Interviewer: This site on the Pseudomonas tail fiber assembly protein p37 mixes greasy side chains with charged ones, across helices and loops. How does a binder cover the first kind without stranding the second?

The target is: MPTYLIDKSGALIGPVELPVVPGLGEQTPSNAVNVPKLLNAPNTGYAWTMVDNEPQQVVDRRGLMYRTSDGSEEEWTSLGTPPEGLTTKKWPGKYHVWRDGNWAFDDETQKFALAGAALLVRDKRLQEAATRIAPLQYAVDLGEATEAEKTSLLEWKRYSVKLNRIEQSPDYPLQIEWPSLPSDATAL

The starting minibinder is: MSKLKNPKEWAKEEIFDAFDELEEGDVGEKEEKFLKNLIQILIEALSDSDATYEDLKEEYERRKAER

Backbone model:
Amino acid sequence: MPTYLIDKSGALIGPVELPVVPGLGEQTPSNAVNVPKLLNAPNTGYAWTMVDNEPQQVVDRRGLMYRTSDGSEEEWTSLGTPPEGLTTKKWPGKYHVWRDGNWAFDDETQKFALAGAALLVRDKRLQEAATRIAPLQYAVDLGEATEAEKTSLLEWKRYSVKLNRIEQSPDYPLQIEWPSLPSDATAL
Amino acid sequence: MSKLKNPKEWAKEEIFDAFDELEEGDVGEKEEKFLKNLIQILIEALSDSDATYEDLKEEYERRKAER
């Protein structure tokens, strides 16, 4: 009778030749089984296992899997059909969501990422503008501003107002109408 | 401590995530355009820190080699 080893998941491996112990005869280890006939190679994607003391083919998708909820990796070590929520398709990245049996590029995740980046740039530029505005405003308040300083102050204020309105751009956040820097912005 | 207290590090991690995805090699034209646009905007957010595209790419490659 052909002998097969049973792996940790229950899959039949072999056939194998059993060692013979002198004086004791052939010994069958606890991780082995004898079957009536040599098993054919399993169908692609299947493995032999024992069900009710009979060899049967079951789905074999053991290996690296990905959770459809968040793309995280999981080593699947069981025989049989994997549970819902696991796929063999590698998660491409954080801009993809599981939809209709595939990882789909998600327009809303794209827009959210671009909006976050845009507001970070806006806040940085608003802070730079505030730094330029403060001394110009003091010069005006003290009655000491030159005409150039008054012009510069208005330019920086308009720049700041336009920055605060970038979310009104026609295709925001996919396209953004950034205001031009005032003429007295930092020179090299 | 909130995410808003560390915007430069958040921007860098977003750039590195975008580099990872571009290296997958199977990004479609729409996704590639998005990723390049996102990287460009985030680099601008970092511009006062001497963070050029080349500097960020070099750091990314260094970190990736340590994985």
């Amino acid at each position: 009778m052909p002998t097969y080893l049973i792996d940790k998941s229950g899959a039949l491996i072999g056939p194998v030749e059993l060692p013979v112990v002198p004086g004791l005869g052939e010994q069958t280890p606890s991780n082995a089984v004898n079957v009536p006939k040599l098993l054919n190679a399993p169908n692609t994607g299947y493995a032999w296992t024992m069900v009710d003391n009979e060899p049967q083919q079951v789905v074999d998708r053991r290996g690296l899997m990905y959770r459809t909820s968040d793309g995280s990796e999981e080593e699947w070590t069981s025989l049989g059909t994997p549970p819902e929520g696991l796929t063999t398709k590698k998660w491409p990245g954080k801009y993809h969501v599981w939809r209709d049996g595939n990882w789909a590029f998600d327009d809303e995740t794209q827009k959210f990422a671009l909006a976050g980046a845009a507001l970070l740039v806006r806040d940085k530029r608003l802070q730079e503008a505030a730094t330029r505005i403060a001394p110009l405003q003091y010069a005006v308040d003290l009655g000491e501003a030159t005409e150039a300083e008054k012009t510069s102050l208005l330019e920086w204020k308009r720049y700041s107002v336009k920055l605060n309105r970038i979310e009104q751009s026609p295709d925001y956040p996919l396209q953004i109408e950034w205001p031009s820097l005032p003429s007295d912005a930092t020179a090299l | 401590m909130s995410k808003l207290k560390n915007p430069k590090e958040w921007a860098k991690e977003e750039i590195f995530d975008a580099f990872d995805e571009l290296e997958e090699g199977d990004v479609g034209e729409k996704e590639e355009k998005f990723l390049k646009n996102l990287i460009q905007i985030l680099i601008e957010a970092l511009s006062d820190s001497d963070a050029t595209y080349e500097d960020l790419k070099e750091e990314y490659e260094r970190r990736k080699a340590e994985r």

Designer: We can compare each mutant with the incumbent, the best design so far. Every structure and every effect on binding here is a computed prediction, with nothing measured. Swaps are in the 67-residue binder, and any residue numbered higher belongs to the target.

Interviewer: What about Asn37Ser, Glu44Phe and Glu58Ala?

Designer: On binder helix 2, Asn37 grazes the target's Leu114, while Glu44 rests on Val121 and pairs with Arg125. Glu58, on helix 3, has no regular partner. The prediction is a large loss, with no reliable placement of the binder, so contacts cannot explain it.

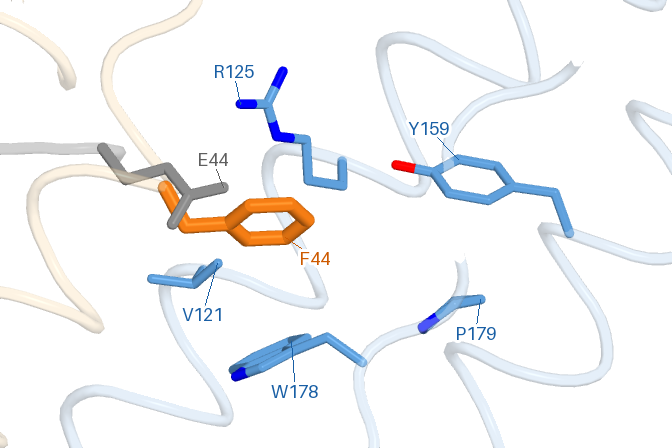
Glu44Phe near Val121, Arg125 and Trp178, with the old side chain gray, the new one orange and target residues blue. The close-ups each come from a single predicted structure, whose polar contacts are dashed; the discussion ignores those that don't recur across predictions.

Interviewer: And Leu38Gln, Leu42Ala and Asp48Trp?

Designer: The helix 2 leucines cover target Ala113, Leu114 and Ala117, and loop residue Asp48 lies against Lys124, near Glu128. This is predicted to be strongly deleterious. No dependable complex emerges, perhaps because a polar glutamine and a short alanine remove hydrophobic surface.

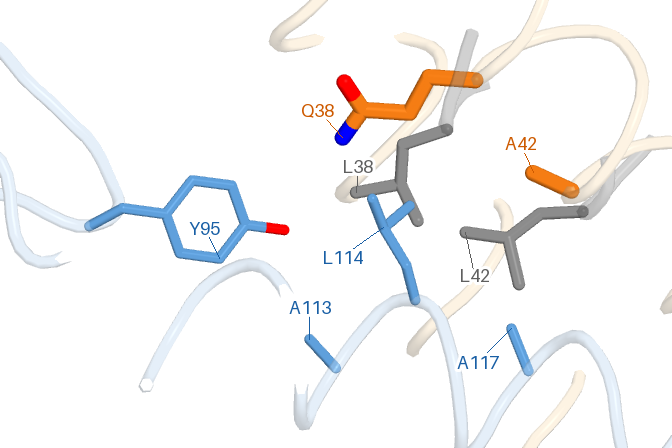
Leu38Gln and Leu42Ala with target Ala113, Leu114 and Ala117.

Interviewer: How do Ala11Met, Glu31Val and Ala45Glu fare?

Designer: Ala11, on helix 1, skims target Leu120. On helix 2, Ala45 sits against that leucine and Glu31 meets His96 and Phe105. A large loss is predicted, and the binder's position is uncertain. Putting a charge beside a leucine may contribute.

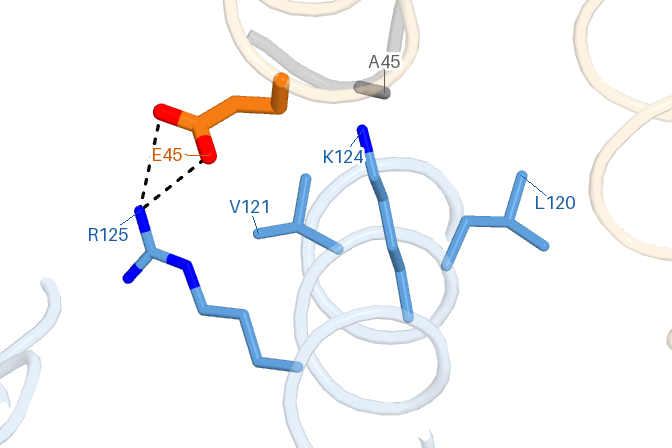
Ala45Glu with target Leu120, Val121 and Lys124.

Interviewer: What happens with Phe34Gly, Asn37Ser and Glu44Phe?

Designer: Phe34, on helix 2, contacts target Tyr95, Phe105, Gln110, Ala113 and Leu114; Asn37 again borders Leu114, and Glu44 meets Val121 and Arg125. This is a predicted gain and becomes the incumbent. The binder shifts, and its Glu14 releases Lys94 and Tyr95. Phe44 nestles among Val121, Arg125, Tyr159, Leu163, Trp178 and Pro179, a largely hydrophobic pocket suited to a ring. Ser37 hydrogen-bonds to the Pro173 backbone, and Lys33 pairs with Asp171.

The same swaps at 37 and 44 accompany a large predicted loss alongside Glu58Ala, so removing bulky Phe34 plausibly permits the shift, though it is never changed alone.

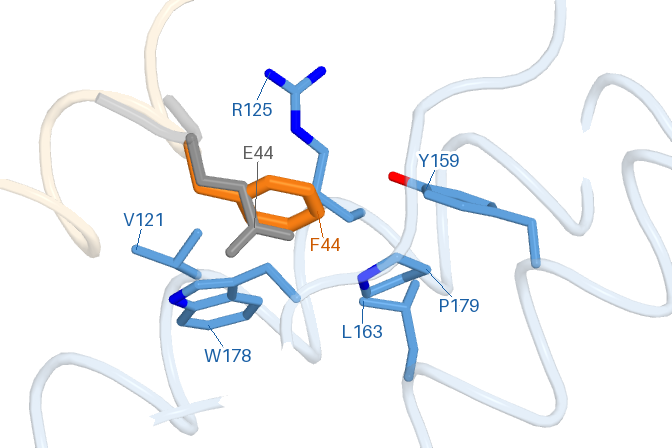
Glu44Phe with target Tyr159, Leu163 and Trp178, the old binder overlaid on the new pose.

Interviewer: What of Gly34Glu, Phe44Asp and Ser47Asp?

Designer: Gly34 lightly touches target Gln110, Leu114 and Leu174, Phe44 fills the pocket, and loop residue Ser47 brushes Arg125 and Leu181. The mutant is predicted to be neutral, so the incumbent stays. It docks differently, with Asp44 making backbone hydrogen bonds with Lys94 and Tyr95, and Asp47 against Phe105. The new arrangement may compensate, but it is no evidence that the pocket accepts charge.

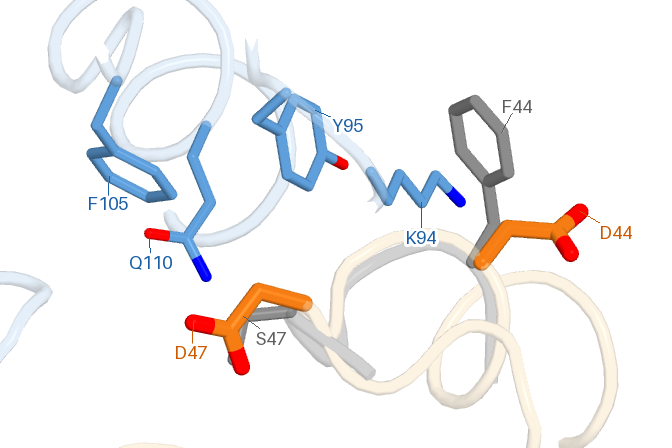
Phe44Asp and Ser47Asp with target Lys94, Tyr95 and Phe105, the old binder overlaid on the new pose.

Interviewer: And Glu21Lys, Ser47Trp and Asp55Glu?

Designer: Glu21 on helix 1 and Asp55 on helix 3 lack lasting contacts, and Ser47 only skirts Arg125 and Leu181. The set is predicted to be beneficial and is carried forward. Lys21 hydrogen-bonds to the target's Pro92 backbone. Trp47 takes over from Leu46 in a backbone hydrogen bond with Arg125, Ala45 gains one with Lys124, and Asp48 pairs with Arg125 while touching Leu181. A better-seated loop may help, but no single swap can take the credit.

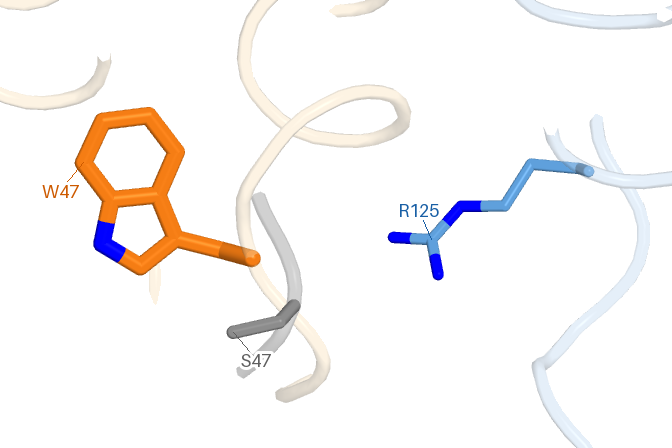
Ser47Trp with target Arg125.

Interviewer: How about Leu35Arg, Leu38Phe and Leu46Met?

Designer: Leu38 rests on target Leu114, while Leu35 and Leu46 just reach Gln110 and Arg125, respectively. The predicted loss is large, leaving no trustworthy arrangement. Added charge and bulk on helix 2 may disturb its fit.

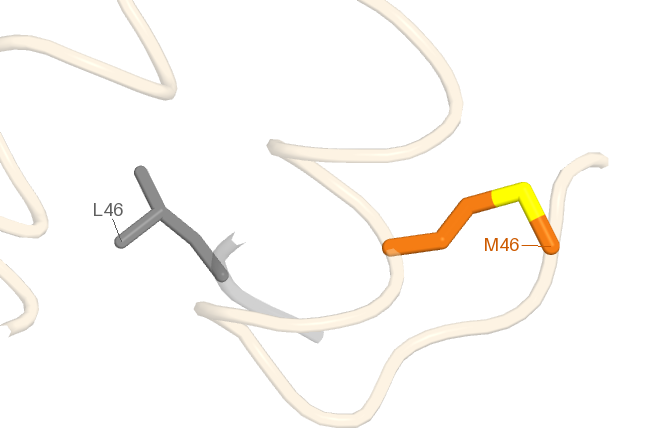
Leu46Met overlaid on the incumbent's pose, with no target residue near enough to draw.

Interviewer: And Leu38Ile, Phe44Met and Leu46Met?

Designer: These replace the contact with Leu114, the pocket ring and the glancing touch on Arg125. Predicted binding is essentially unchanged, and the incumbent remains. Ile38 keeps Leu114, and Met44 reaches Val121, Arg125, Tyr159 and Trp178. A long, flexible hydrophobic chain apparently can stand in for the ring.

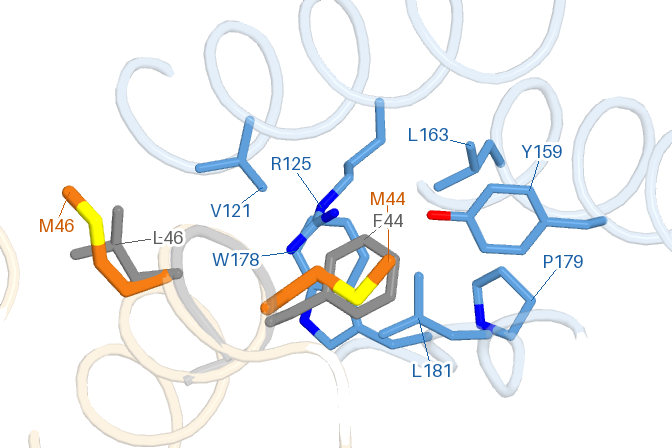
Phe44Met and Leu46Met with target Val121, Arg125, Tyr159 and Trp178.

Interviewer: What do Glu31Gln, Lys33Arg and Asp48Leu do?

Designer: Glu31 lies on target Phe105, Lys33 pairs with Asp171, and Asp48 with Arg125. Together the swaps are predicted to be strongly deleterious. Gln31 and Arg33 keep their partners, but leucine cannot form a salt bridge, and the backbone hydrogen bonds with Lys124 and Arg125 disappear. Losing that network is the likeliest cause, despite extra packing by Trp47.

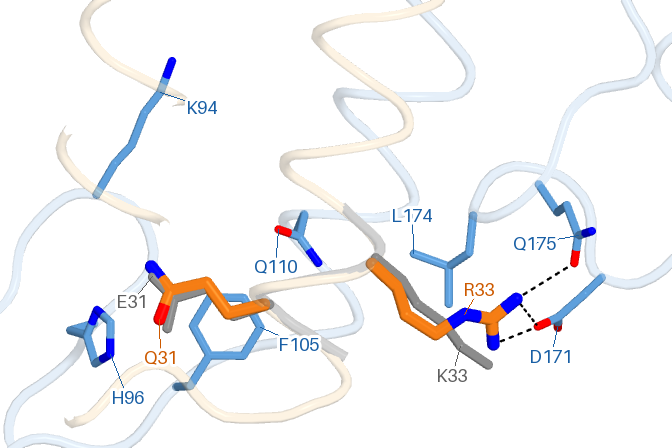
Glu31Gln and Lys33Arg with target Phe105, Asp171 and Leu174.

Interviewer: Consider Lys21Trp, Leu35Phe and Ala45Asp.

Designer: Lys21 bonds to target Pro92, Leu35 grazes Gln110, and Ala45 meets Val121 and Lys124. A loss is predicted. Yet Trp21 lies against Pro92, Gly93 and His96, Phe35 reaches Tyr95 and Phe105, and Asp45 pairs with Lys124. Asp48 does leave Leu181, but the contacts offer no clear explanation.

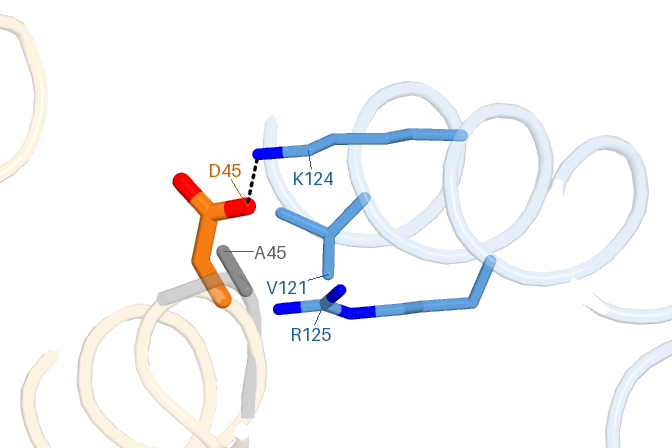
Ala45Asp with target Val121, Lys124 and Arg125.

Interviewer: What about Glu31Lys, Lys33Arg and Asp48Phe?

Designer: The old residues engage target Phe105, Asp171 and Arg125, respectively. This gives a large predicted loss and no credible docking. Reversing one acid's charge and removing the other may suit this lysine- and arginine-bearing surface poorly.

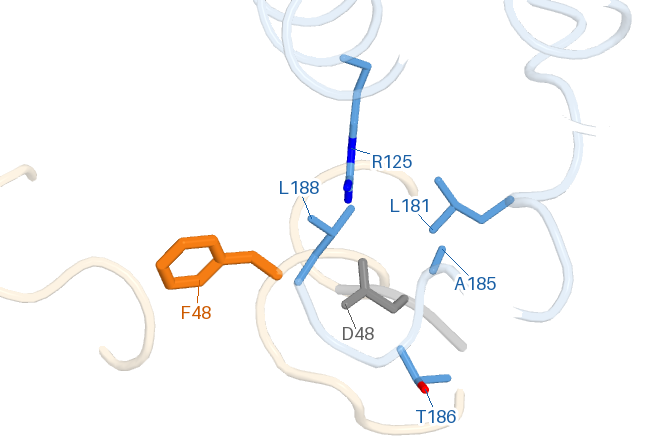
Asp48Phe overlaid on the incumbent's pose, with target Arg125 and Leu181.

Interviewer: And Glu31Lys, Leu35Arg and Ile41Arg?

Designer: Glu31 and Leu35 border target Phe105 and Gln110. Ile41, on helix 2, sits among Leu114, Ala117, Ala118, Ile176 and Trp178. The mutant is predicted to be severely deleterious, and its placement is unresolved. Burying arginine in that nonpolar patch is probably costly.

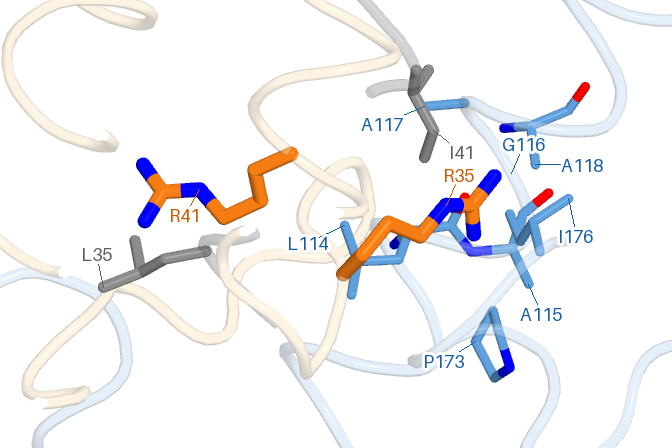
Ile41Arg and Leu35Arg overlaid on the incumbent's pose, with target Leu114, Ala117 and Ile176.

Interviewer: How do Lys21Ile, Ile41Leu and Trp47Glu compare?

Designer: Lys21 and Trp47 hydrogen-bond with target Pro92 and Arg125, and Ile41 occupies the nonpolar patch. They bring a large predicted loss. The binder shifts, Leu41 lacks the contacts with Leu114 and Ile176, Lys33 leaves Asp171, and Glu47 approaches Glu128. Both altered branching and charge repulsion could matter.

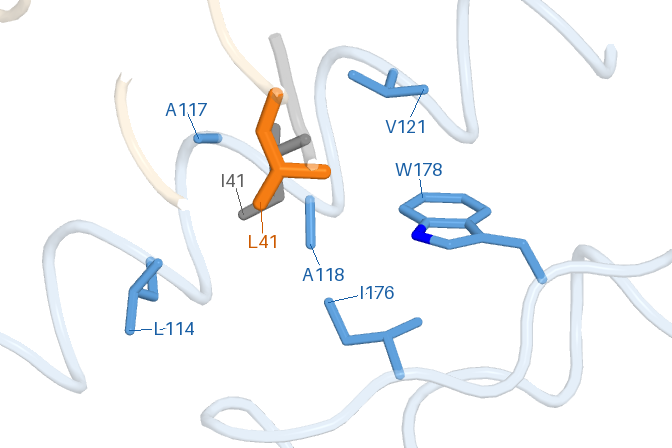
Ile41Leu with target Leu114, Ala117, Ile176 and Trp178.

Interviewer: What of Lys33Arg, Ser37Glu and Phe44Ile?

Designer: Lys33 and Ser37 hold the target loop at Asp171, Pro173 and Leu174, with Phe44 in its pocket. The prediction is strongly deleterious. Glu37 finds hydrogen bonds with Ile176 and Trp178, but Ile44 misses Tyr159 and Leu163, and both Leu38 and Ile41 lose Leu114. A longer residue at 37 may pry the helix away, while isoleucine may underfill the pocket.

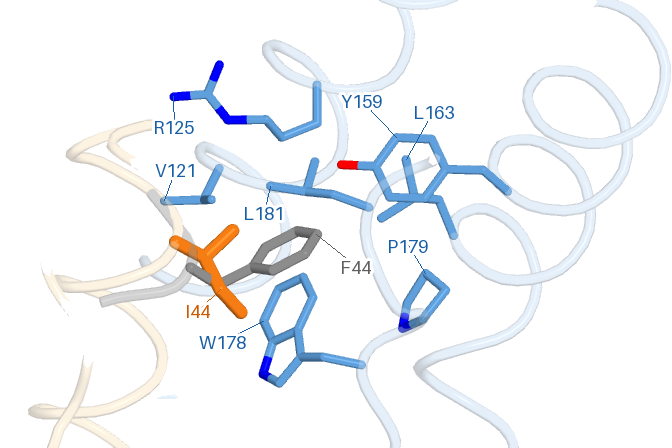
Phe44Ile with target Val121, Tyr159, Leu163 and Trp178.

Interviewer: And Glu31Met, Ser37Thr and Leu46Met?

Designer: Glu31 touches target Phe105, Ser37 bonds to Pro173, and Leu46 skims Arg125. A large loss is predicted. Met31 adds His96, Thr37 bonds to the Leu174 backbone instead, and the links from Ala45 to Lys124 and Asp48 to Arg125 vanish. Small changes along the helix may unseat its far end.

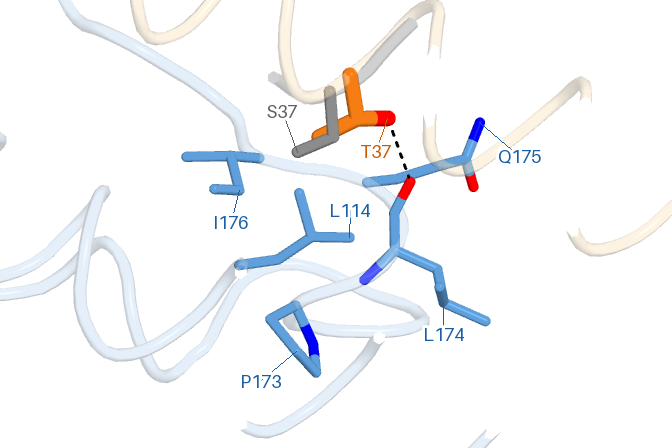
Ser37Thr with target Pro173, Leu174 and Ile176.

Interviewer: What happens with Glu31Leu, Ala45Val and Asp48Asn?

Designer: Glu31 meets target Phe105, Ala45 meets Val121 and Lys124, and Asp48 meets Arg125 and Leu181. This is predicted to be highly deleterious, with no convincing complex. Valine may crowd the helix end, and asparagine lacks the charge to pair with Arg125.

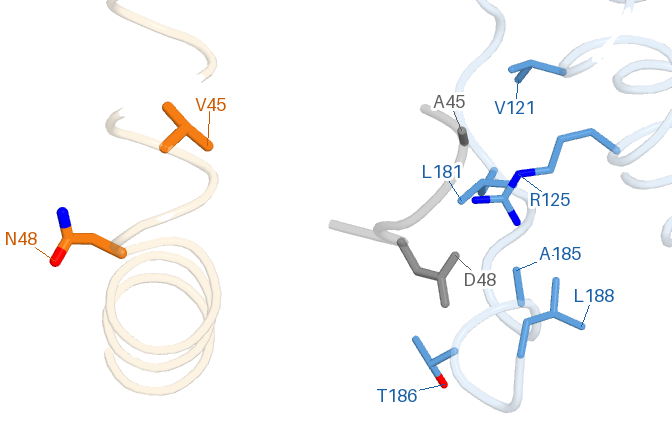
Asp48Asn and Ala45Val overlaid on the incumbent's pose, with target Val121, Arg125 and Leu181.

Interviewer: Which design comes out best?

Designer: The one carrying Glu21Lys, Phe34Gly, Asn37Ser, Glu44Phe, Ser47Trp and Asp55Glu. It has a confidently modelled interface and a large predicted gain over the start.

Its sequence is: MSKLKNPKEWAKEEIFDAFDKLEEGDVGEKEEKGLKSLIQILIFALWDSDATYEELKEEYERRKAER

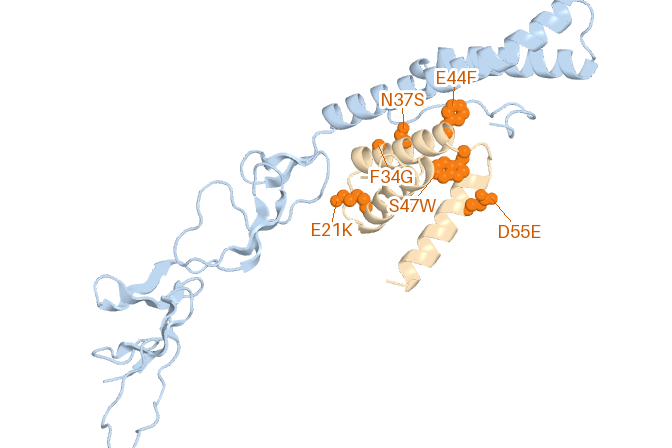
The whole final complex, with the target pale blue, the binder pale orange and side chains that differ from the start as orange spheres.

Interviewer: So what does this target want from a binder?

Designer: The predictions favor a hydrophobic face on helix 2: leucine or isoleucine at 38, isoleucine at 41, and phenylalanine or methionine at 44, reaching target Tyr159 and Trp178. Small residues accompany it at Gly34, Ser37 and Ala45. Around that core, they favor binder Lys30 and Lys33 opposite target Asp107 and Asp171, Asp48 opposite Arg125, and Glu31 against Phe105. Backbone hydrogen bonds involving Pro92, Pro173, Lys124 and Arg125 complete the interface.

Because the swaps come in groups, individual blame is uncertain. Still, the predictions argue against replacing Glu31 or Asp48, enlarging Ser37 or Ala45, putting charge or different branching at 41, or using isoleucine at 44.